A lysine on one helix of the target, a PadR family transcriptional regulator from the Terrabacteria group, drew a salt bridge, hydrogen bonds and nonpolar packing from the starting antibody Fv. Structures and effects on binding were all computed rather than measured, and may be mistaken.

Target sequence: MDIEDWKSQLKRGSLELCILTLLKNRPYYGYELITVLSNWEIVAAKENTIYPLLRRLTKENFLESYWEDAENGPRRKYYCITPLGIKYLVEMTTQWTYLKLAITDIQKYEEE

Starting Fv: VH: QVQLVQSGAEVKKPGASVKVSCKGSGYNFLLFNLHWVRQAPGQRLEWIGEIDPLFDTRKYNQKFKGRVTLTVDISASTAYMELSSLRSEDTAVYYCARQILLSGGYYALDIWGQGTLVTVSS VL: DVVMTQSPLSLPVTPGEPASISCRSSQSLSRSGSRWRLNWYLQKPGQSPQLLIYGASNRASGVPDRFSGSGSGTDFTLKISRVEAEDVGVYYCMQTLQIPYTFGQGTKVEIK

The two are predicted to dock like this:
Amino acid sequence: MDIEDWKSQLKRGSLELCILTLLKNRPYYGYELITVLSNWEIVAAKENTIYPLLRRLTKENFLESYWEDAENGPRRKYYCITPLGIKYLVEMTTQWTYLKLAITDIQKYEEE
Amino acid sequence: QVQLVQSGAEVKKPGASVKVSCKGSGYNFLLFNLHWVRQAPGQRLEWIGEIDPLFDTRKYNQKFKGRVTLTVDISASTAYMELSSLRSEDTAVYYCARQILLSGGYYALDIWGQGTLVTVSS
Amino acid sequence: DVVMTQSPLSLPVTPGEPASISCRSSQSLSRSGSRWRLNWYLQKPGQSPQLLIYGASNRASGVPDRFSGSGSGTDFTLKISRVEAEDVGVYYCMQTLQIPYTFGQGTKVEIK
Repeated sequence: MDIEDWKSQLKRGSLELCILTLLKNRPYYGYELITVLSNWEIVAAKENTIYPLLRRLTKENFLESYWEDAENGPRRKYYCITPLGIKYLVEMTTQWTYLKLAITDIQKYEEE
Repeated sequence: QVQLVQSGAEVKKPGASVKVSCKGSGYNFLLFNLHWVRQAPGQRLEWIGEIDPLFDTRKYNQKFKGRVTLTVDISASTAYMELSSLRSEDTAVYYCARQILLSGGYYALDIWGQGTLVTVSS
Repeated sequence: DVVMTQSPLSLPVTPGEPASISCRSSQSLSRSGSRWRLNWYLQKPGQSPQLLIYGASNRASGVPDRFSGSGSGTDFTLKISRVEAEDVGVYYCMQTLQIPYTFGQGTKVEIK
């Protein structure tokens, strides 16, 4: 087993949170999300990972989508977070915070 | 009922600081960003900044950066704006306003506080 | 900063007559040529601002249908089809495309 397997597991557990976090700030189109996420290797993802995830989040009503005609370029499908998506994001962010704190506490754990 | 209630009017001398509070009620404080906007006498509305209570992050109008600090106390559902090094031109009504997400991915300020008059005079 | 310019700055009206308020921005209020980041607010005498129109043309909840917004790019208009006494106050356009968010100078609507 190598570190790449571990990194893949971390990405599977965190990518949805990262996408919703970005979408809370503003709408994005799919390729734009891929580009922005590439700034962080651990959560970088390609089309075959991102688009199925966007489709599922939309089906679950955490996202809406719309087409926008670009003045200079191809027509793009934008995704925007919904109020239900923001509520879910709050829950995910809270649980991520608890996980971070738990790992920190375990690192300091001393048995007697 | 959703509302934002601000602290009372303040009179300050040049060089002092002021801290205005904005208490939200009737809604989940973590779900909405809060904005601060001021209006000097006879002038237009001026955006000061916004705070995201979920991530504890802030955006400021650069003309106020260095003098303004936005904070939240989530357990009290209260936001604060502190403005330091006050000058006479900071005399204004200061508003907090809630950001709401609307259909189509639009954001707007749907609920505003009643305003807090801050007067800076010698 | 995006400069927002309103005209007229003062608009005396007779009740029952239409009113029209212009708002111009120093740059396009969209990232892609649609979905305009332009809101309209009304500040009645002695009150806090209230949302009228979002996204250039969408009425906020509870806003009467005599209010309508239109426009694109850098030119936006708020219309009141039949002004009522309760419509007096100062009207502001606000761009929400980029920080610092900026307002127009305001248009004072009053009964003559």

Binder residues are marked HC (heavy chain) or LC (light chain), and numbering is sequential along each chain. The HC loops surrounded that lysine, target K24, and covered the helix bearing V90. CDR-L1 lay near target R26, Y66 and E68.

## HC L30V

In CDR-H1, HC L30 rested against target V90. Changing it to valine greatly reduced predicted binding, and the starting design remained the baseline. The variant could not be placed reliably on the target, so its contacts were unknown. The shorter, β-branched valine may have failed to reach V90 or disturbed the loop.

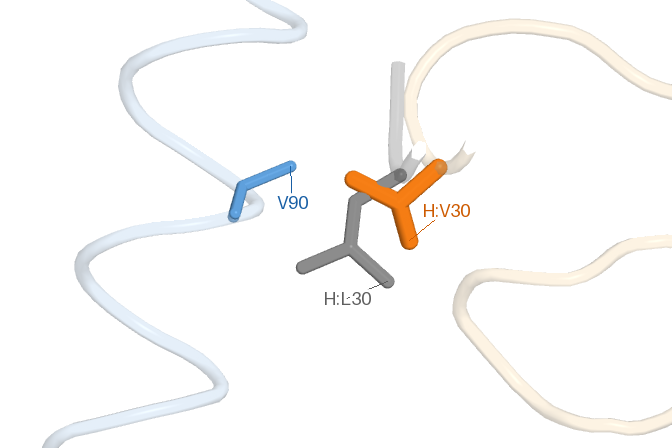
HC L30V beside target V90, with the old side chain in gray, the new one in orange and the target in blue. The close-ups each come from a single predicted structure, whose polar contacts are dashed; the text counts only contacts that most of the models share.

## HC N33Y

HC N33, also in CDR-H1, hydrogen-bonded to target K24. With tyrosine there, the design ranked far lower, and asparagine stayed. No trustworthy model of the complex emerged. A plausible reading is that a large ring could not fit where the compact amide had met the lysine.

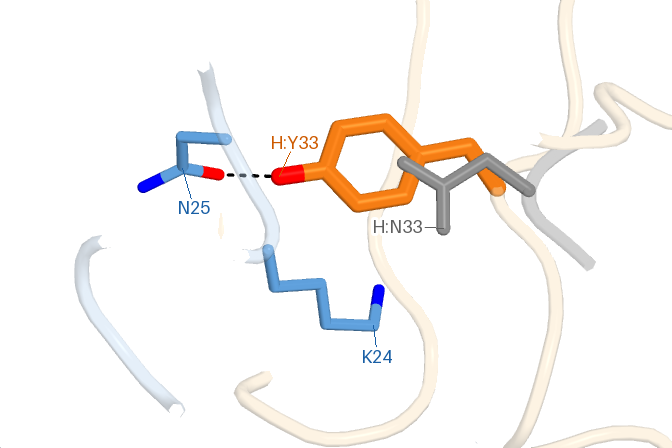
HC N33Y with target K24 and N25.

## HC L31Y

This change put tyrosine in place of HC L31, which lay against target I86, K87 and V90. It was expected to enhance affinity and entered the baseline. The tyrosine kept K87 and V90 but not I86. Elsewhere, HC L54 left target K24 and HC L101 left target I86. A broad ring with a polar tip may have suited a surface that combined valine with a long, charged lysine.

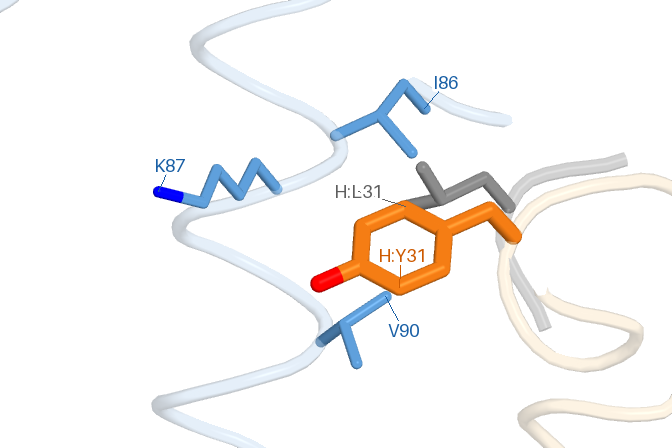
HC L31Y with target I86, K87 and V90.

## HC L101S

HC L101 in CDR-H3 covered target I81, T82 and P83. The serine variant was a poorer predicted binder and was dropped. Serine only grazed target P83 and I86, while HC F55 lost target T93 and HC Y107 lost its hydrogen bond to the target K24 backbone. New hydrogen bonds from HC S103 and G104 to target E64 apparently did not make up for the missing nonpolar bulk.

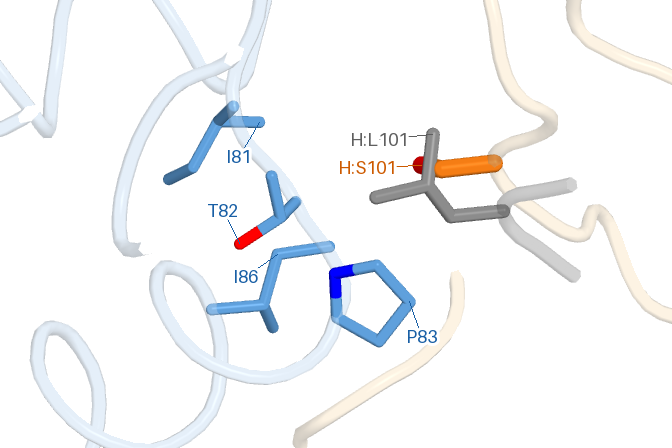
HC L101S with target I81, T82, P83 and I86.

## LC R31Q

In CDR-L1, LC R31 pressed against target R26, bringing like charges together. Glutamine improved predicted binding and was carried forward. It made only faint contact with target R26 and E32, and neighbouring LC S32 switched from packing against target Y78 to hydrogen-bonding with it. Relief of charge repulsion was the likeliest benefit.

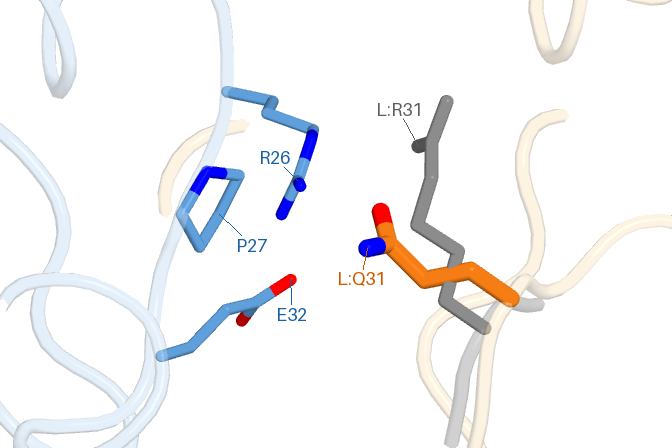
LC R31Q with target R26, P27 and E32.

## LC R37Y

LC R37, which just brushed target P27, was changed to tyrosine. Predicted binding was essentially unchanged, so the baseline kept arginine. Tyrosine touched P27 just as lightly. LC S32 moved its hydrogen bond from target Y78 to E68, and LC R35 gained one to target Y66. The position was probably too peripheral to matter much.

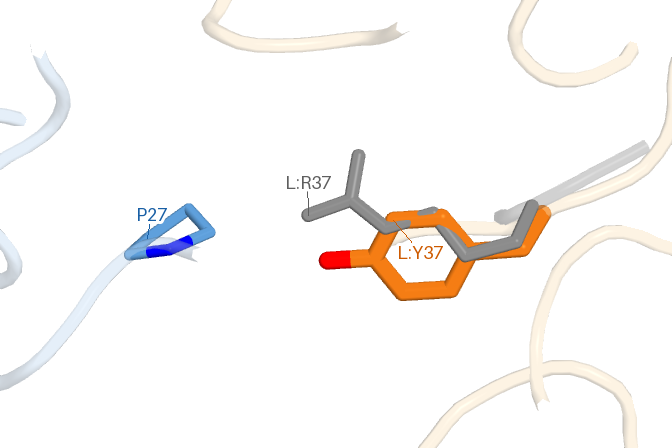
LC R37Y with target P27.

## LC S32T

The hydrogen bond to target Y78 came from LC S32, here replaced by threonine. The variant ranked about level with the baseline and was not adopted. Threonine leaned on target E68 and Y78 without that bond, suggesting an even trade of a polar contact for packing.

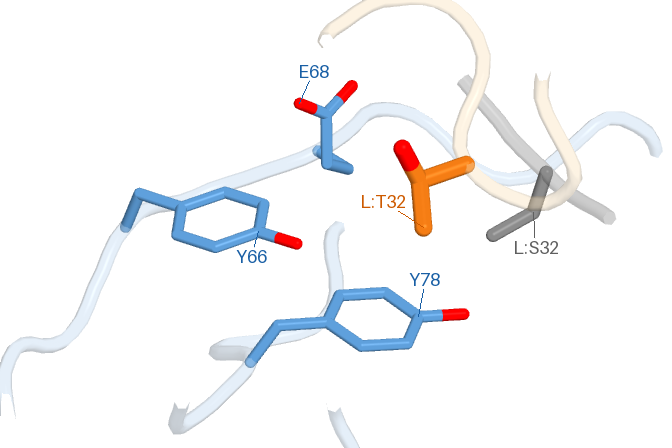
LC S32T with target Y66, E68 and Y78.

## HC L54F

HC L54 in CDR-H2 nestled against target L89, V90 and T93. With phenylalanine, the Fv was expected to be a much weaker binder, and leucine was retained. The ring reached V90 and T93 but not L89. HC L30 also lost target V90, and HC K59 lost its hydrogen bond to target N25. The larger, rigid side chain probably fitted poorly against the helix and displaced its neighbours.

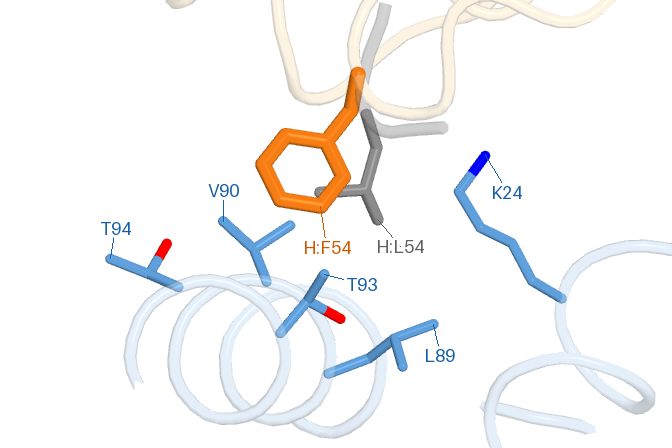
HC L54F with target K24, L89, V90, T93 and T94.

## LC S34V

LC S34 hydrogen-bonded to target E68 through both backbone and side chain. The valine variant ranked higher and became the baseline. Valine settled against target P27, and the loop's contacts rearranged. LC Q31 met target R26, the LC G33 backbone bonded to target Y66, and LC R35 left Y66 and bonded to the target D69 backbone. The bond from HC K59 to target N25 was lost. Pairing valine with the nonpolar proline ring may have seated the whole loop better.

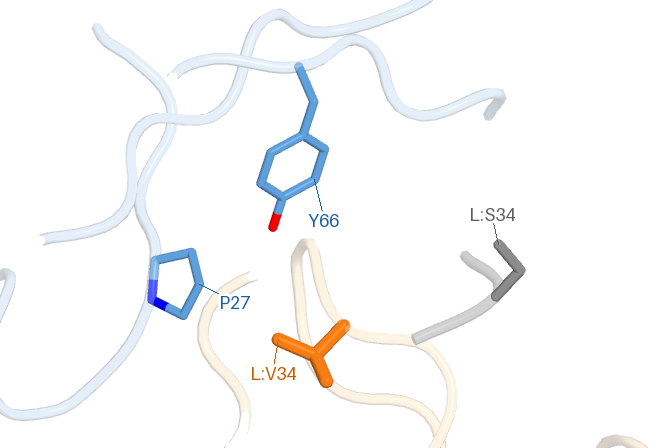
LC S34V with target P27 and Y66, the old binder overlaid on the new pose.

## LC S32G

Glycine removed the side chain of LC S32, still hydrogen-bonded to target Y78. This change was expected to reduce affinity and was discarded. Glycine merely skimmed target E68, D69 and A70. LC Q31, G33 and V34 lost their respective contacts with target R26, Y66 and P27, although some earlier contacts returned elsewhere. Since threonine had been tolerated without the Y78 bond, added loop flexibility seemed a likelier cause than loss of that bond alone.

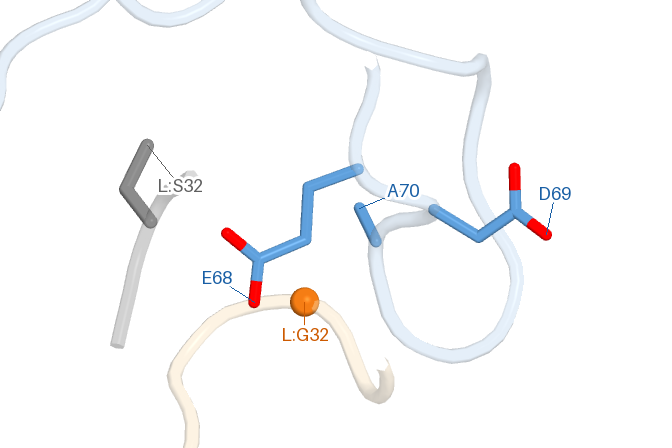
LC S32G with target E68, D69 and A70, the old binder overlaid on the new pose.

## HC S103H

HC S103 in CDR-H3 scarcely reached target E64. Histidine made no appreciable difference to predicted binding, and serine stayed. The larger side chain engaged E64 no more closely, so it probably had room at the rim but nothing to grip.

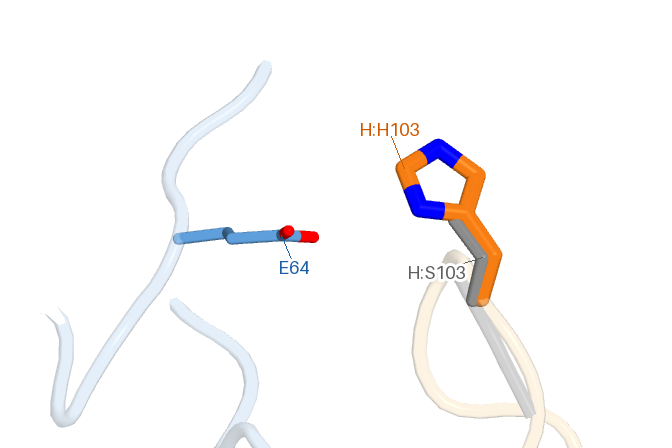
HC S103H with target E64.

## LC Q31A

LC Q31, now lying against target R26, was trimmed to alanine. The result was a poorer predicted binder, so glutamine remained. Alanine had no consistent contact with the target. LC R35 lost its bond to the target D69 backbone, while LC S32 gained packing with target Y78. Removing the positive charge was apparently only part of what this position needed, as glutamine also had the length to reach R26.

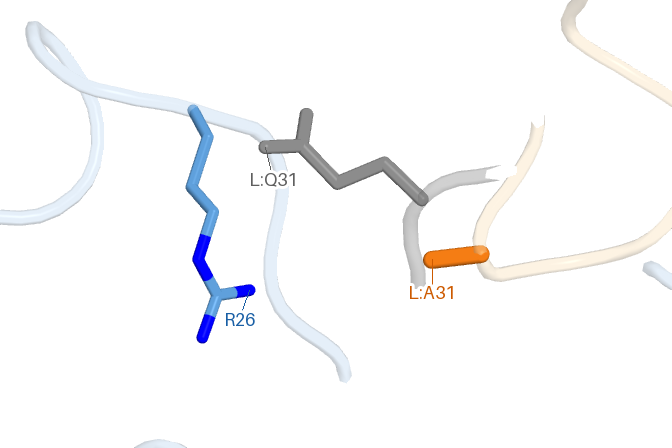
LC Q31A with target R26.

## HC G104S

In CDR-H3, HC G104 lay loosely near target P27, E64, Y66 and C80. The serine variant ranked about the same, leaving the baseline as it was. Serine made the same glancing contacts, and HC L101 regained target I86. There seemed to be space for a small side chain, but little use for one.

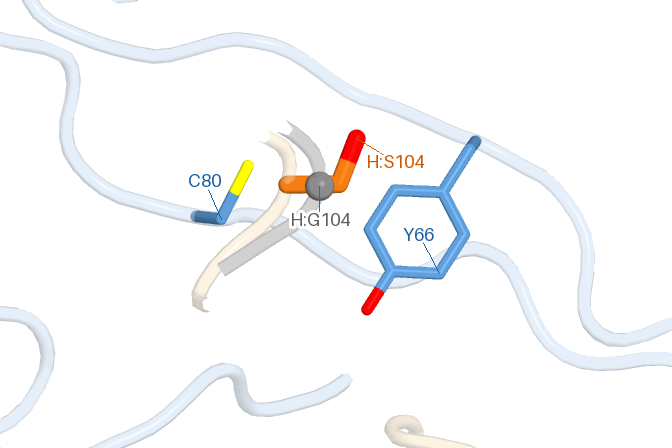
HC G104S with target Y66 and C80.

## LC G33Y

LC G33, whose backbone hydrogen-bonded to target Y66 and Y78, was changed to tyrosine. Predicted binding was reduced, and glycine was kept. The ring lay against target R26, P27 and Y78, the backbone bond to Y66 survived, and the LC S32 backbone bonded to Y78. However, LC Q31 lost target R26 and LC V34 lost target P27. The tyrosine may have crowded its neighbours off surfaces they had covered better.

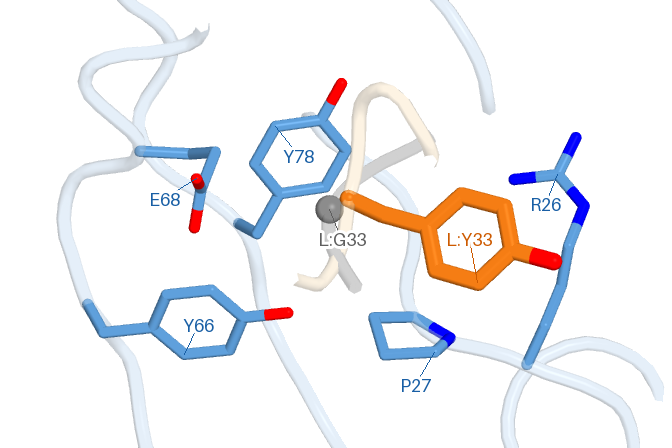
LC G33Y with target R26, P27, Y66, E68 and Y78.

## The final design

The best design combined HC L31Y, LC R31Q and LC S34V, and was expected to be a far stronger binder than the starting Fv. Its interface was modelled with confidence.

Final Fv: VH: QVQLVQSGAEVKKPGASVKVSCKGSGYNFLYFNLHWVRQAPGQRLEWIGEIDPLFDTRKYNQKFKGRVTLTVDISASTAYMELSSLRSEDTAVYYCARQILLSGGYYALDIWGQGTLVTVSS VL: DVVMTQSPLSLPVTPGEPASISCRSSQSLSQSGVRWRLNWYLQKPGQSPQLLIYGASNRASGVPDRFSGSGSGTDFTLKISRVEAEDVGVYYCMQTLQIPYTFGQGTKVEIK

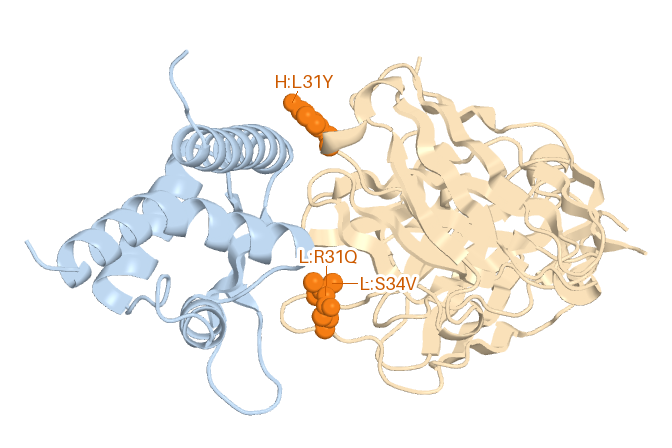
The whole final complex, with the target in pale blue, the binder in pale orange and side chains that differ from the start as orange spheres.

## What this target wants

The predictions favored a compact polar partner for target K24 at HC N33, alongside a salt bridge from HC D52, packing from HC F55 and a bond from HC Y107 to the lysine's backbone. Those last three residues were never varied. Along the target surface from I81 to T93, they favored leucines at HC 30, 54 and 101 and tyrosine at HC 31. Shrinking HC 30 or 101, or putting an aromatic ring at HC 33 or 54, reduced predicted binding.

In CDR-L1, they favored a neutral side chain at LC 31 long enough to reach target R26, serine or threonine at LC 32, glycine at LC 33, and nonpolar valine at LC 34 against target P27. LC R35 supplied a salt bridge to target E68. The choices to avoid were arginine or alanine at LC 31, glycine at LC 32 and a bulky ring at LC 33. At the fringe, the changes tried at LC 37, HC 103 and HC 104 offered no predicted gain.